# What arsenate reductase asks of a small helical binder

The target is arsenate reductase from the PVC group of bacteria, possibly one domain of it.

Target sequence: MNETRDRVGEPGGERRVSKLTLYGYKKCGTCKKAEKWLGEQGVDYTFVDITTDPPQRSVLKQAIEGERYEVKHLYNTSGKAYREGGWTEKRKTLSEAKQLDALAKNGRLIKRPIVTDGESFTIGFKEDVFAEVWG

Starting binder, 93 residues: EEEEEEEEEEEEELRYMAGLLYRLALAHGMEEYARLVAEAKNDPSASAEEKGRAYDRIREKLIKALGFEKEYDGDMNLEDFESLVERLIRKAQ

Computed backbone of the complex, before any changes:
Amino acid sequence: MNETRDRVGEPGGERRVSKLTLYGYKKCGTCKKAEKWLGEQGVDYTFVDITTDPPQRSVLKQAIEGERYEVKHLYNTSGKAYREGGWTEKRKTLSEAKQLDALAKNGRLIKRPIVTDGESFTIGFKEDVFAEVWG
Amino acid sequence: EEEEEEEEEEEEELRYMAGLLYRLALAHGMEEYARLVAEAKNDPSASAEEKGRAYDRIREKLIKALGFEKEYDGDMNLEDFESLVERLIRKAQ
Repeated sequence: MNETRDRVGEPGGERRVSKLTLYGYKKCGTCKKAEKWLGEQGVDYTFVDITTDPPQRSVLKQAIEGERYEVKHLYNTSGKAYREGGWTEKRKTLSEAKQLDALAKNGRLIKRPIVTDGESFTIGFKEDVFAEVWG
Repeated sequence: EEEEEEEEEEEEELRYMAGLLYRLALAHGMEEYARLVAEAKNDPSASAEEKGRAYDRIREKLIKALGFEKEYDGDMNLEDFESLVERLIRKAQ
């Protein structure tokens, strides 16, 4: 018998945990809360600095394709970049594509953290939402 | 026309930020900053955007006057700013 078969999904073996990416900022308290929650649950993740390596446009697009989030939820509306950029009015007139492009080019404009495994997404941190999506 | 709810949410966030600034200023005896926040909030000629920019300027100056520039990021979200304010209020008399 050739050794071409792998035993995937066998009961009693190790559980595979999807590796998450957390886009955040080291001085962000909300990001620290999210990281603490993930650590307490034993969930692996890679930390990416959202200010230097913001999510690409395609990742931001995926985040708003589900039912939980819309493009408006991607903005850090409390931030200086949002207000100085006039985004309250701009997001009402710009196409979704242009908004996603602008967000991908300015990580300070993006609400943090964004957590994803490539299929599911959370924006910001709420414990009940994290438990539902990552628990 | 269906954007009214989004504008209401942003205005509520601005009012909440103004409240945080007001409380922080009063807790530290910075009455002039509390007055500036109230004046910006109650200015009938200011749009929500103009009020928000005024709050940003007041916030930056107040944090600097209190000596906490190192803990401040102008792009911190509202939850993080709330947490900072609560810590700074606890440091007041």

Structures and outcomes alike are computed here, not measured: they are plausible predictions from a structural model that no experiment has checked.

## The start of helix 4 and the loop before it

Q: The starting design is the first parent. Binder Asp80 sits in helix 4. What does Asp80Asn do?

A: It is predicted to be strongly deleterious, so the parent stays. Asp80 hydrogen-bonds to the side chain of target Thr30 and to the backbone of Gly29 and Thr30, and packs against Cys28 and Gly29. Asn is nearly the same size but uncharged, so the lost negative charge is the likely problem. The model finds no reliable placement for the variant, so its new contacts can't be read.

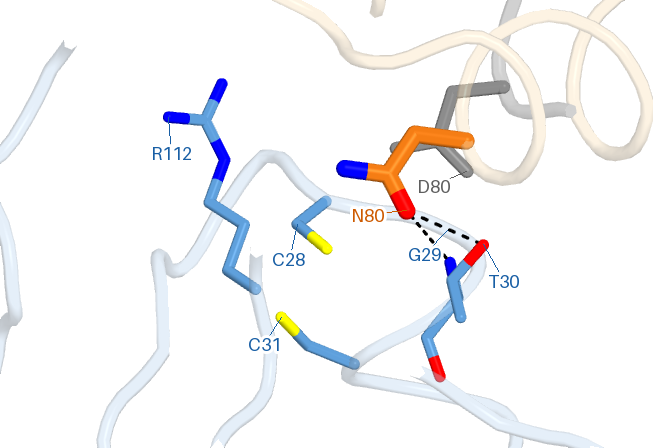
Asp80Asn beside target Gly29 and Thr30, with the old side chain in gray, the new one in orange and the target's residues in blue. Only one of the repeated predictions is pictured each time, with dashes for its possible hydrogen bonds; the description keeps to bonds found in a majority of the models.

Q: Binder Asp75 lies in the loop before helix 4, and Leu78 opens the helix. What happens with Asp75Ala/Leu78Phe?

A: Predicted affinity is far lower, and the parent is kept. Asp75 pairs with target Arg108 in a salt bridge, and its side chain hydrogen-bonds to the backbone of Lys80 and Ala81. Ala can do neither, which probably contributes. Leu78 makes a hydrogen bond to Ser78 through its own backbone. With both residues changed and no dependable pose, the loss can't be divided between them.

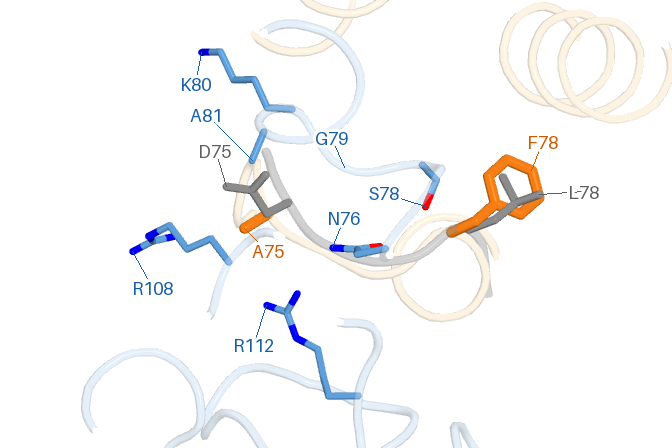
Asp75Ala/Leu78Phe near target Ser78, Lys80, Ala81 and Arg108.

## Helix 1 against Tyr82, Thr88 and Arg91

Q: Binder Glu10 is in helix 1. How does the design respond to Glu10Arg?

A: This is a much poorer predicted binder; the parent is unchanged. Glu10 forms a salt bridge with target Arg91, hydrogen-bonds to Tyr82 and Thr88, and packs against Tyr82. Arg would bring positive charge toward a positive residue, so repulsion is a reasonable inference, although the model offers no trustworthy pose to confirm it.

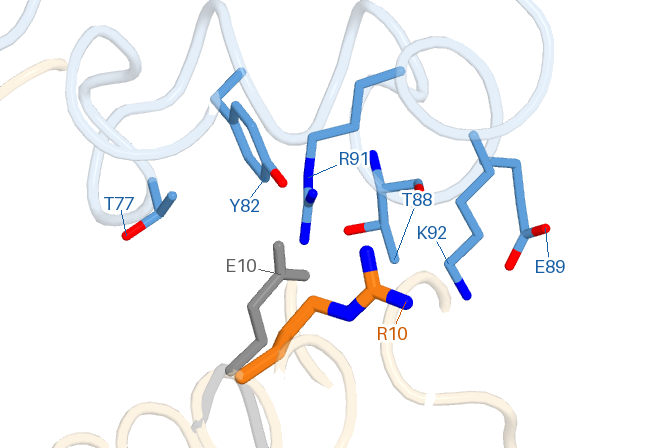
Glu10Arg laid onto the earlier design's pose, near target Tyr82, Thr88 and Arg91.

Q: What if the charge at position 10 is reversed with Lys, and Glu6, one turn earlier in helix 1, is shortened: Glu6Asp/Glu10Lys?

A: A large predicted loss follows, and the parent stands. Glu6 has salt bridges with target Lys72 and Arg91, so both binder residues address Arg91. Asp keeps the negative charge at position 6, whereas Lys reverses it at position 10. That reversal is the likelier culprit, but the pair was not separated, and the variant's contacts are unresolved.

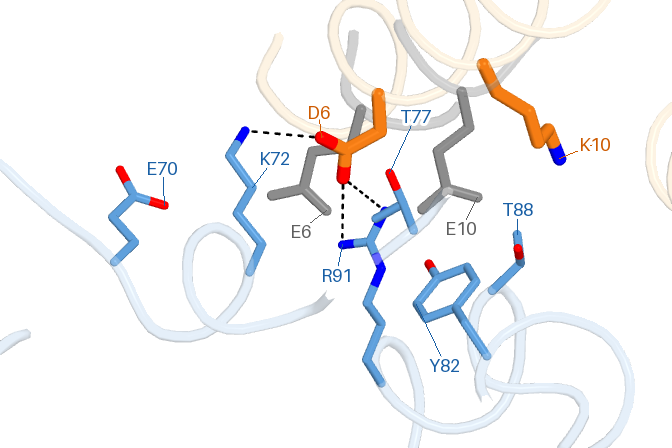
Glu6Asp/Glu10Lys near target Lys72, Tyr82, Thr88 and Arg91.

Q: Next comes His at position 10, joined by a longer acid at position 56 in helix 3. Where does Glu10His/Asp56Glu lead?

A: To another large predicted loss, leaving the parent in place. Asp56 packs on target Arg83 and pairs with its charge, and Glu could in principle still do so. His can't supply the full negative charge that Glu10 offers Arg91, which may matter more. Without a settled pose, neither substitution can be blamed on its own.

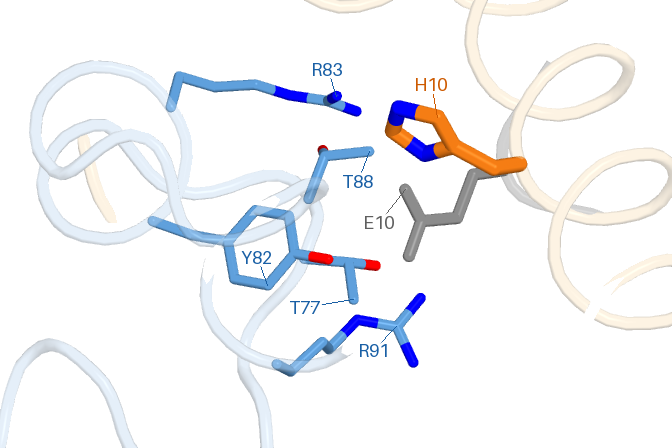
Glu10His near target Tyr82, Arg83, Thr88 and Arg91.

## Helix 3 near Arg83, and the outer face of helix 4

Q: Gly52 is in helix 3 and Met76 in the loop before helix 4. What is the effect of Gly52Asp/Met76Gln?

A: The pair is predicted to be highly deleterious, and the parent remains. Gly52 only grazes target Arg83, while Met76 has slight contacts with Asn76, Ser78, Gly79 and Arg112. Such light contacts don't explain so large a loss, and the model gives no clear view of what replaces them.

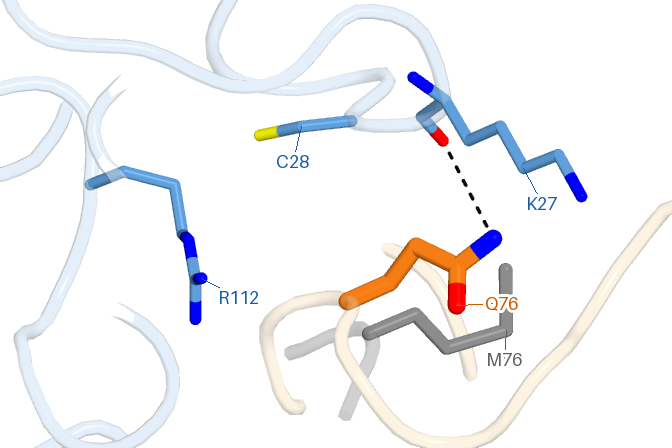
Met76Gln near target Lys27, Cys28 and Arg112.

Q: Arg59 is in helix 3, close to target Arg83; Ser83 is in helix 4, without a steady target contact. What does Arg59Ala/Ser83Arg change?

A: Very little: it is predicted to be neutral, and the parent is retained. Ala59 removes a like-charge neighbor of Arg83 but makes no steady contact itself, and Arg83 of the binder only brushes target Gly29. Elsewhere, Asp56 shifts its packing from target Arg83 to Lys80, and Glu13 loses a hydrogen bond to Thr77. These small exchanges fit a flat result.

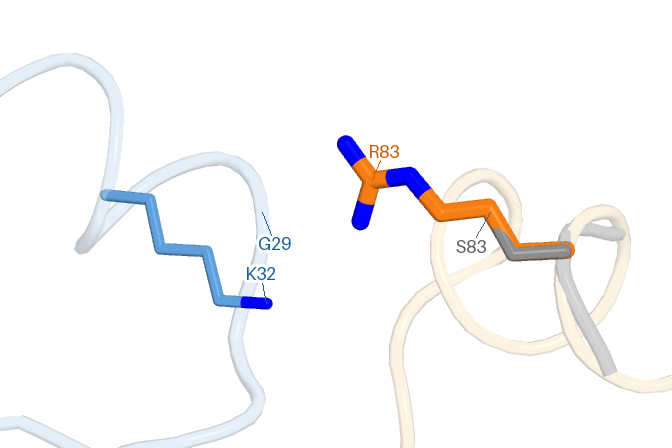
Ser83Arg, with the old binder laid onto the new pose, near target Gly29 and Lys32.

## The loop that meets Lys80 and Arg112

Q: Gly74 and Asn77 both lie in the loop before helix 4. How does Gly74Met/Asn77Gln fare?

A: It is a better predicted binder and becomes the new parent. Position 74 keeps its backbone-to-backbone hydrogen bond with target Lys80, and Met adds packing on that residue. Asn77 had only light contacts; Gln77 packs on Lys111 and Arg112 and hydrogen-bonds to the backbone of Arg112. The longer side chains plausibly explain the added contact, but the two shares of the gain are unknown. Nearby, Glu79 swaps its salt bridge from Lys33 to Lys111.

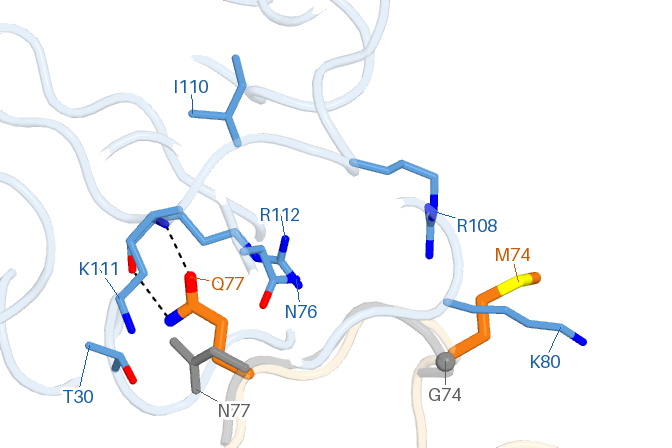
Gly74Met/Asn77Gln near target Lys80, Lys111 and Arg112.

Q: In this parent, Arg59 also hydrogen-bonds to the backbone of target Ser78. What follows from Arg59Asp/Gln77Lys?

A: A large predicted loss, so the parent holds. Lys77 would put positive charge near target Lys111 and Arg112, and repulsion there is a likely contributor. Asp59 gives up the Arg side chain that reached Ser78. The model doesn't place this variant dependably, and the two effects remain entangled.

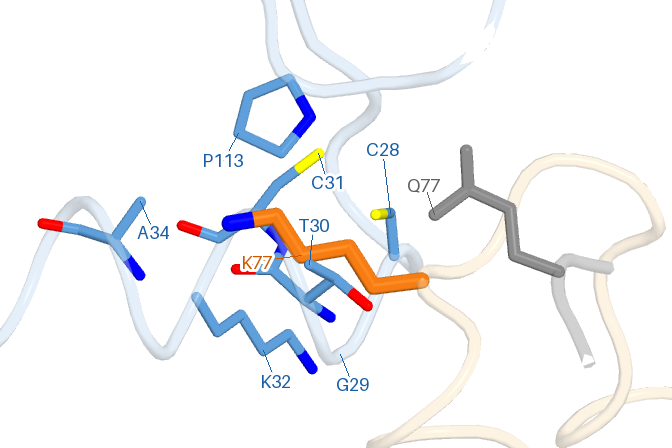
Gln77Lys laid onto the earlier design's pose, near target Gly29, Thr30 and Lys32.

Q: What does Glu10Gln/Met74Asp do, with one acid removed from helix 1 and another added to the loop?

A: Predicted affinity is about the same, and the parent stays. Gln10 keeps the hydrogen bond to target Thr88 but loses the one to Tyr82 and the salt bridge with Arg91. Asp74 keeps the backbone hydrogen bond and the packing on Lys80, and adds a salt bridge there. Two other salt bridges disappear: Glu60 with Lys80 and Asp73 with Arg112. Charge gained in one place and lost in others may roughly cancel.

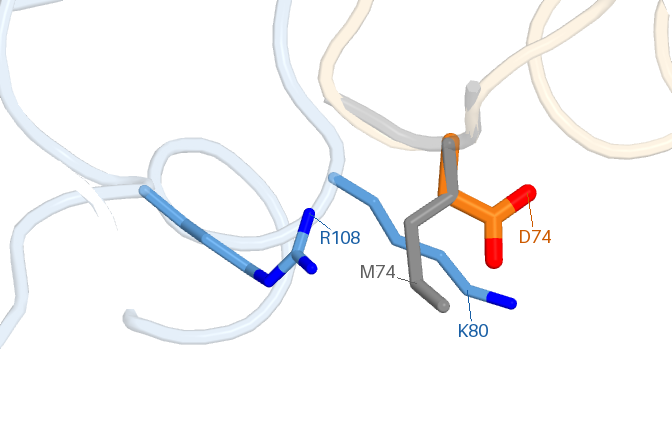
Met74Asp near target Lys80 and Arg108.

Q: Position 74 changes again, this time with helix 1: what does Glu6Ser/Met74Pro bring?

A: A predicted gain, and this design becomes the parent. Pro74 preserves both the backbone hydrogen bond and the packing on target Lys80. Ser6 gives up the salt bridge with Arg91 and the packing on Lys72, keeping only light contact with each. Glu13 gains a hydrogen bond to Ser78, while Asp73 loses its salt bridge with Arg112. The contacts don't clearly account for the improvement, and neither substitution can claim it alone.

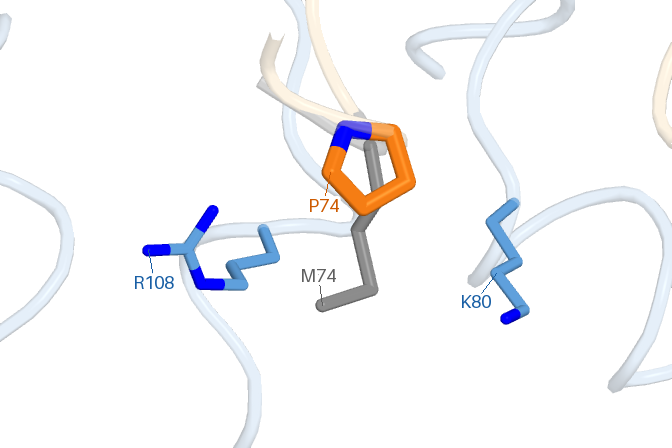
Met74Pro near target Lys80 and Arg108.

## Helix 3, helix 1 and Asp75 revisited

Q: Met17, in helix 1, lightly touches target Arg83, and Arg59 lies close to the same residue. What is the result of Met17Asp/Arg59His?

A: The design is a far poorer predicted binder, and the parent is kept. Neither new side chain holds a steady target contact. Glu7 also loses its packing and salt bridge with Lys92, and Glu10 its hydrogen bond to Tyr82. Those losses of polar contact along helix 1 may underlie the result, but which substitution causes them is unclear.

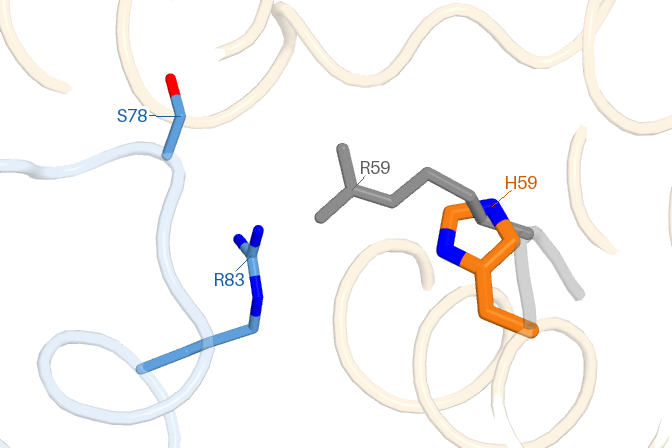
Arg59His near target Ser78 and Arg83.

Q: Asp75 is now tested alone, with a large aromatic. What does Asp75Phe do?

A: It brings a plain predicted loss, so the parent remains. The backbone hydrogen bonds to target Asn76 and Arg112 survive, and Phe packs on Lys80, Ala81 and Arg108. What disappears is the salt bridge with Arg108 and the side chain's hydrogen bonds to the backbone of Lys80 and Ala81. Packing probably doesn't repay the lost charge and polarity.

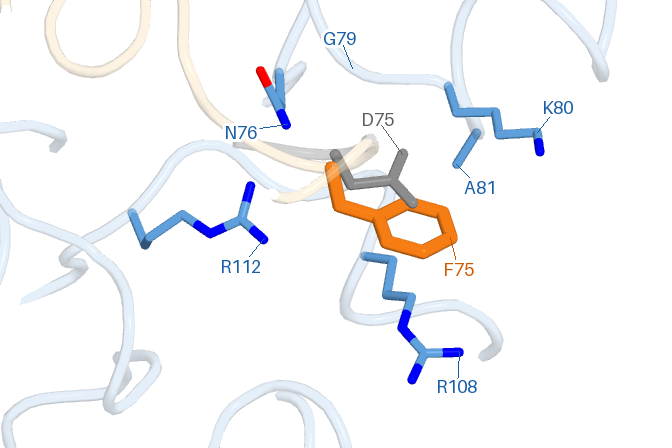
Asp75Phe near target Lys80, Ala81, Arg108 and Arg112.

Q: Gly52Asp also returns without a partner. How does it do?

A: Predicted affinity drops sharply, and the parent stands. Asp52 packs on target Arg83, where Gly52 made only slight contact. In exchange, Glu10 loses its packing on Tyr82 and Glu13 its hydrogen bond to Ser78. An acid near Arg83 looks reasonable on charge alone, so the contacts don't really explain a loss this large.

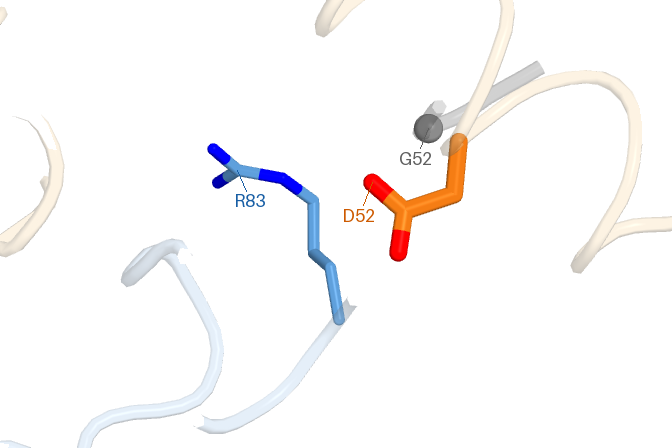
Gly52Asp near target Arg83.

Q: Two aromatics come next, one in helix 1 and one in helix 3. What does Glu13Tyr/Glu49Trp do?

A: It is predicted to be strongly deleterious, and the parent is unchanged. Glu13 hydrogen-bonds to target Thr77 and Ser78; Tyr13 packs on Ser78 and Arg83 instead. Trp49 gains a hydrogen bond to the backbone of Arg83. However, Glu10 loses its contacts with Tyr82 and its salt bridge with Arg91. The bulky side chains may disturb that neighbor, though the pair doesn't show which one is responsible.

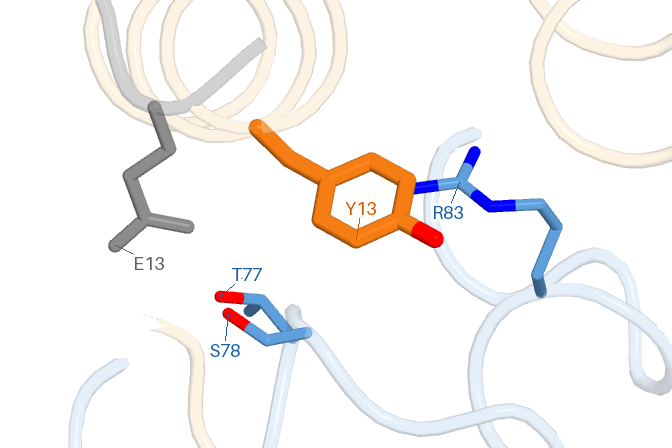
Glu13Tyr near target Thr77, Ser78 and Arg83.

Q: What does Arg59Asn do by itself?

A: It is predicted to be neutral, and the parent stays. Arg59 sits near target Arg83 with like charge; Asn59 relieves that but forms no steady contact. Glu7 trades its packing on Lys92 for Thr88 and comes close to Glu89, another like-charge pairing. Removing one unfavorable neighbor while gaining another is consistent with little net change.

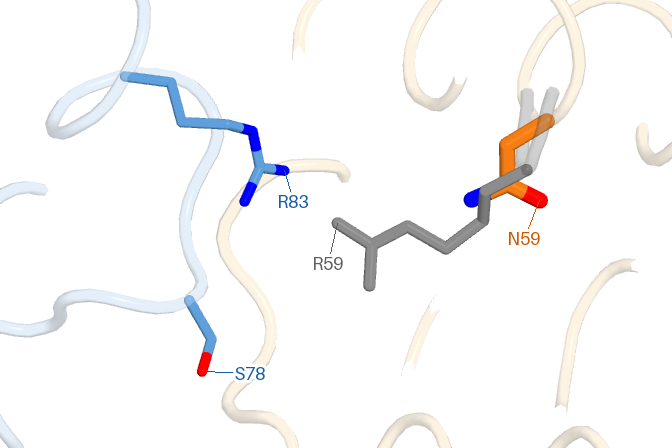
Arg59Asn near target Ser78 and Arg83.

## Asp80 and the outer turns of helix 1

Q: Glu9 in helix 1 lightly touches target Lys72. What comes of Glu9Met/Asp80His?

A: A large predicted loss, with the parent retained. His80 still packs on Cys28 and Gly29 and hydrogen-bonds to the backbone of Lys27 and Gly29, but it loses the hydrogen bonds to Thr30. Met9 has no steady contact. Loss of the acid at position 80 is the likelier cause, since Asn there also fared badly, but this pair can't prove it.

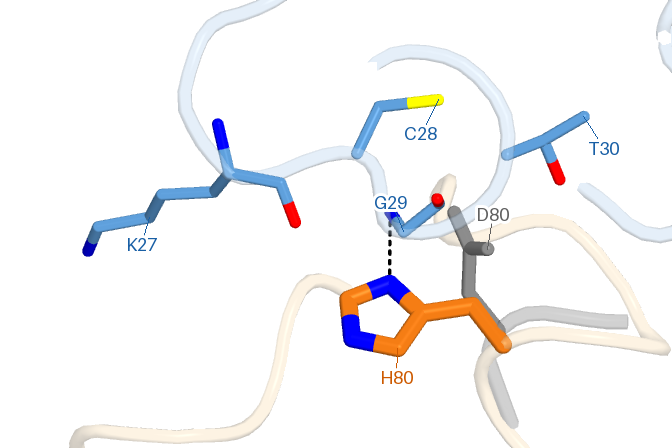
Asp80His near target Lys27, Cys28, Gly29 and Thr30.

Q: Can an acid at position 6 offset an aromatic at position 7? The step is Ser6Asp/Glu7Trp.

A: The predicted affinity is essentially unchanged, so the parent remains. Asp6 forms salt bridges with target Lys72 and Arg91 and packs on Arg91. Trp7 keeps only light contact with Lys92, where Glu7 packed and made a salt bridge. Charge pairing gained at one position and lost at the next plausibly balances out.

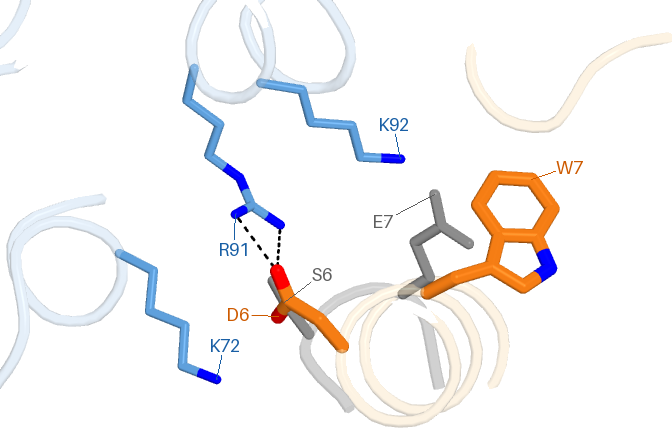
Ser6Asp/Glu7Trp near target Lys72, Arg91 and Lys92.

## Position 56 against Arg83

Q: Asp56 in helix 3 packs on target Arg83 and forms a salt bridge with it. What does Asp56Val do?

A: It is predicted to be beneficial, and the design is carried forward. Val56 still packs on Arg83 but can't pair with its charge. Glu10 now packs on Arg83 and forms a salt bridge with it, giving up the one with Arg91, while Glu9 gains a salt bridge with Lys72. A likely reading is that Glu10 takes over the charge pairing while Val supplies nonpolar contact.

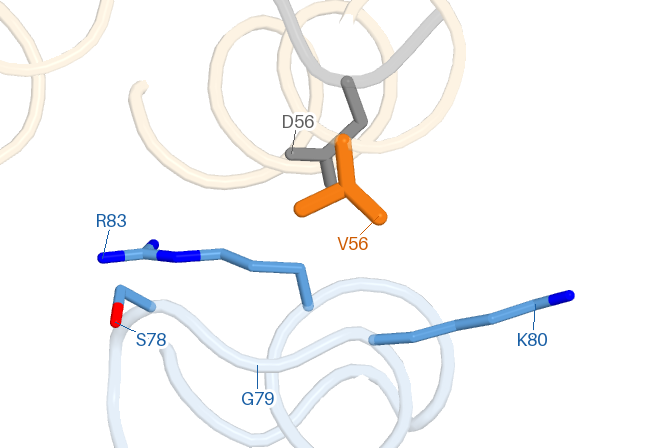
Asp56Val near target Ser78, Lys80 and Arg83.

This last parent is the best design overall, and a far better predicted binder than the starting one. It carries Glu6Ser, Asp56Val, Gly74Pro and Asn77Gln.

Final binder: EEEEESEEEEEEELRYMAGLLYRLALAHGMEEYARLVAEAKNDPSASAEEKGRAYVRIREKLIKALGFEKEYDPDMQLEDFESLVERLIRKAQ

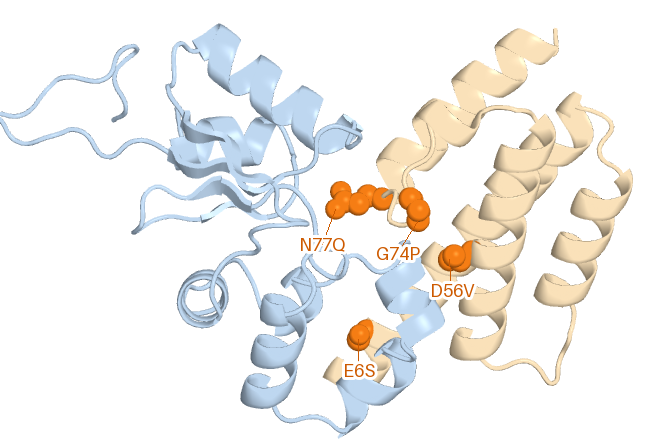
The whole final complex, with the target in pale blue, the binder in pale orange and the side chains that differ from the start as orange spheres.

## What this target wants from a binder

The predictions favor acids facing a strongly basic surface, provided each is well placed. The clearest case is binder Asp80 at target Gly29 and Thr30: Asn alone brings a large loss, and His does no better in a pair. Asp75 is similar. Its acidic side chain serves Arg108 and the backbone of Lys80 and Ala81, and even a well-packed Phe is a poorer predicted substitute.

At position 10, keep a side chain that can hydrogen-bond to Thr88, preferably Glu, which can also pair with Arg91 or Arg83. Avoid Arg; Lys and His also fail, though only in pairs. Gln is tolerated alongside Met74Asp, so a full charge may not be essential in every context.

In the loop, position 74 accepts Met, Asp or Pro while keeping its backbone bond to Lys80, and the two gains there came with partners. Gln suits position 77 near Lys111 and Arg112; Lys looks risky, though it was tested only with Arg59Asp.

More acid is not always better. Near Arg83, Val is favored over Asp at position 56, and Gly52 is best left alone. Position 59 tolerates Asn, and Ala in a pair, so its Arg seems dispensable. Position 6 also looks flexible: Ser appears in a gain and Asp in a neutral step, each with a partner. Large aromatics at positions 13 and 49 are best avoided together, since their separate effects remain unknown.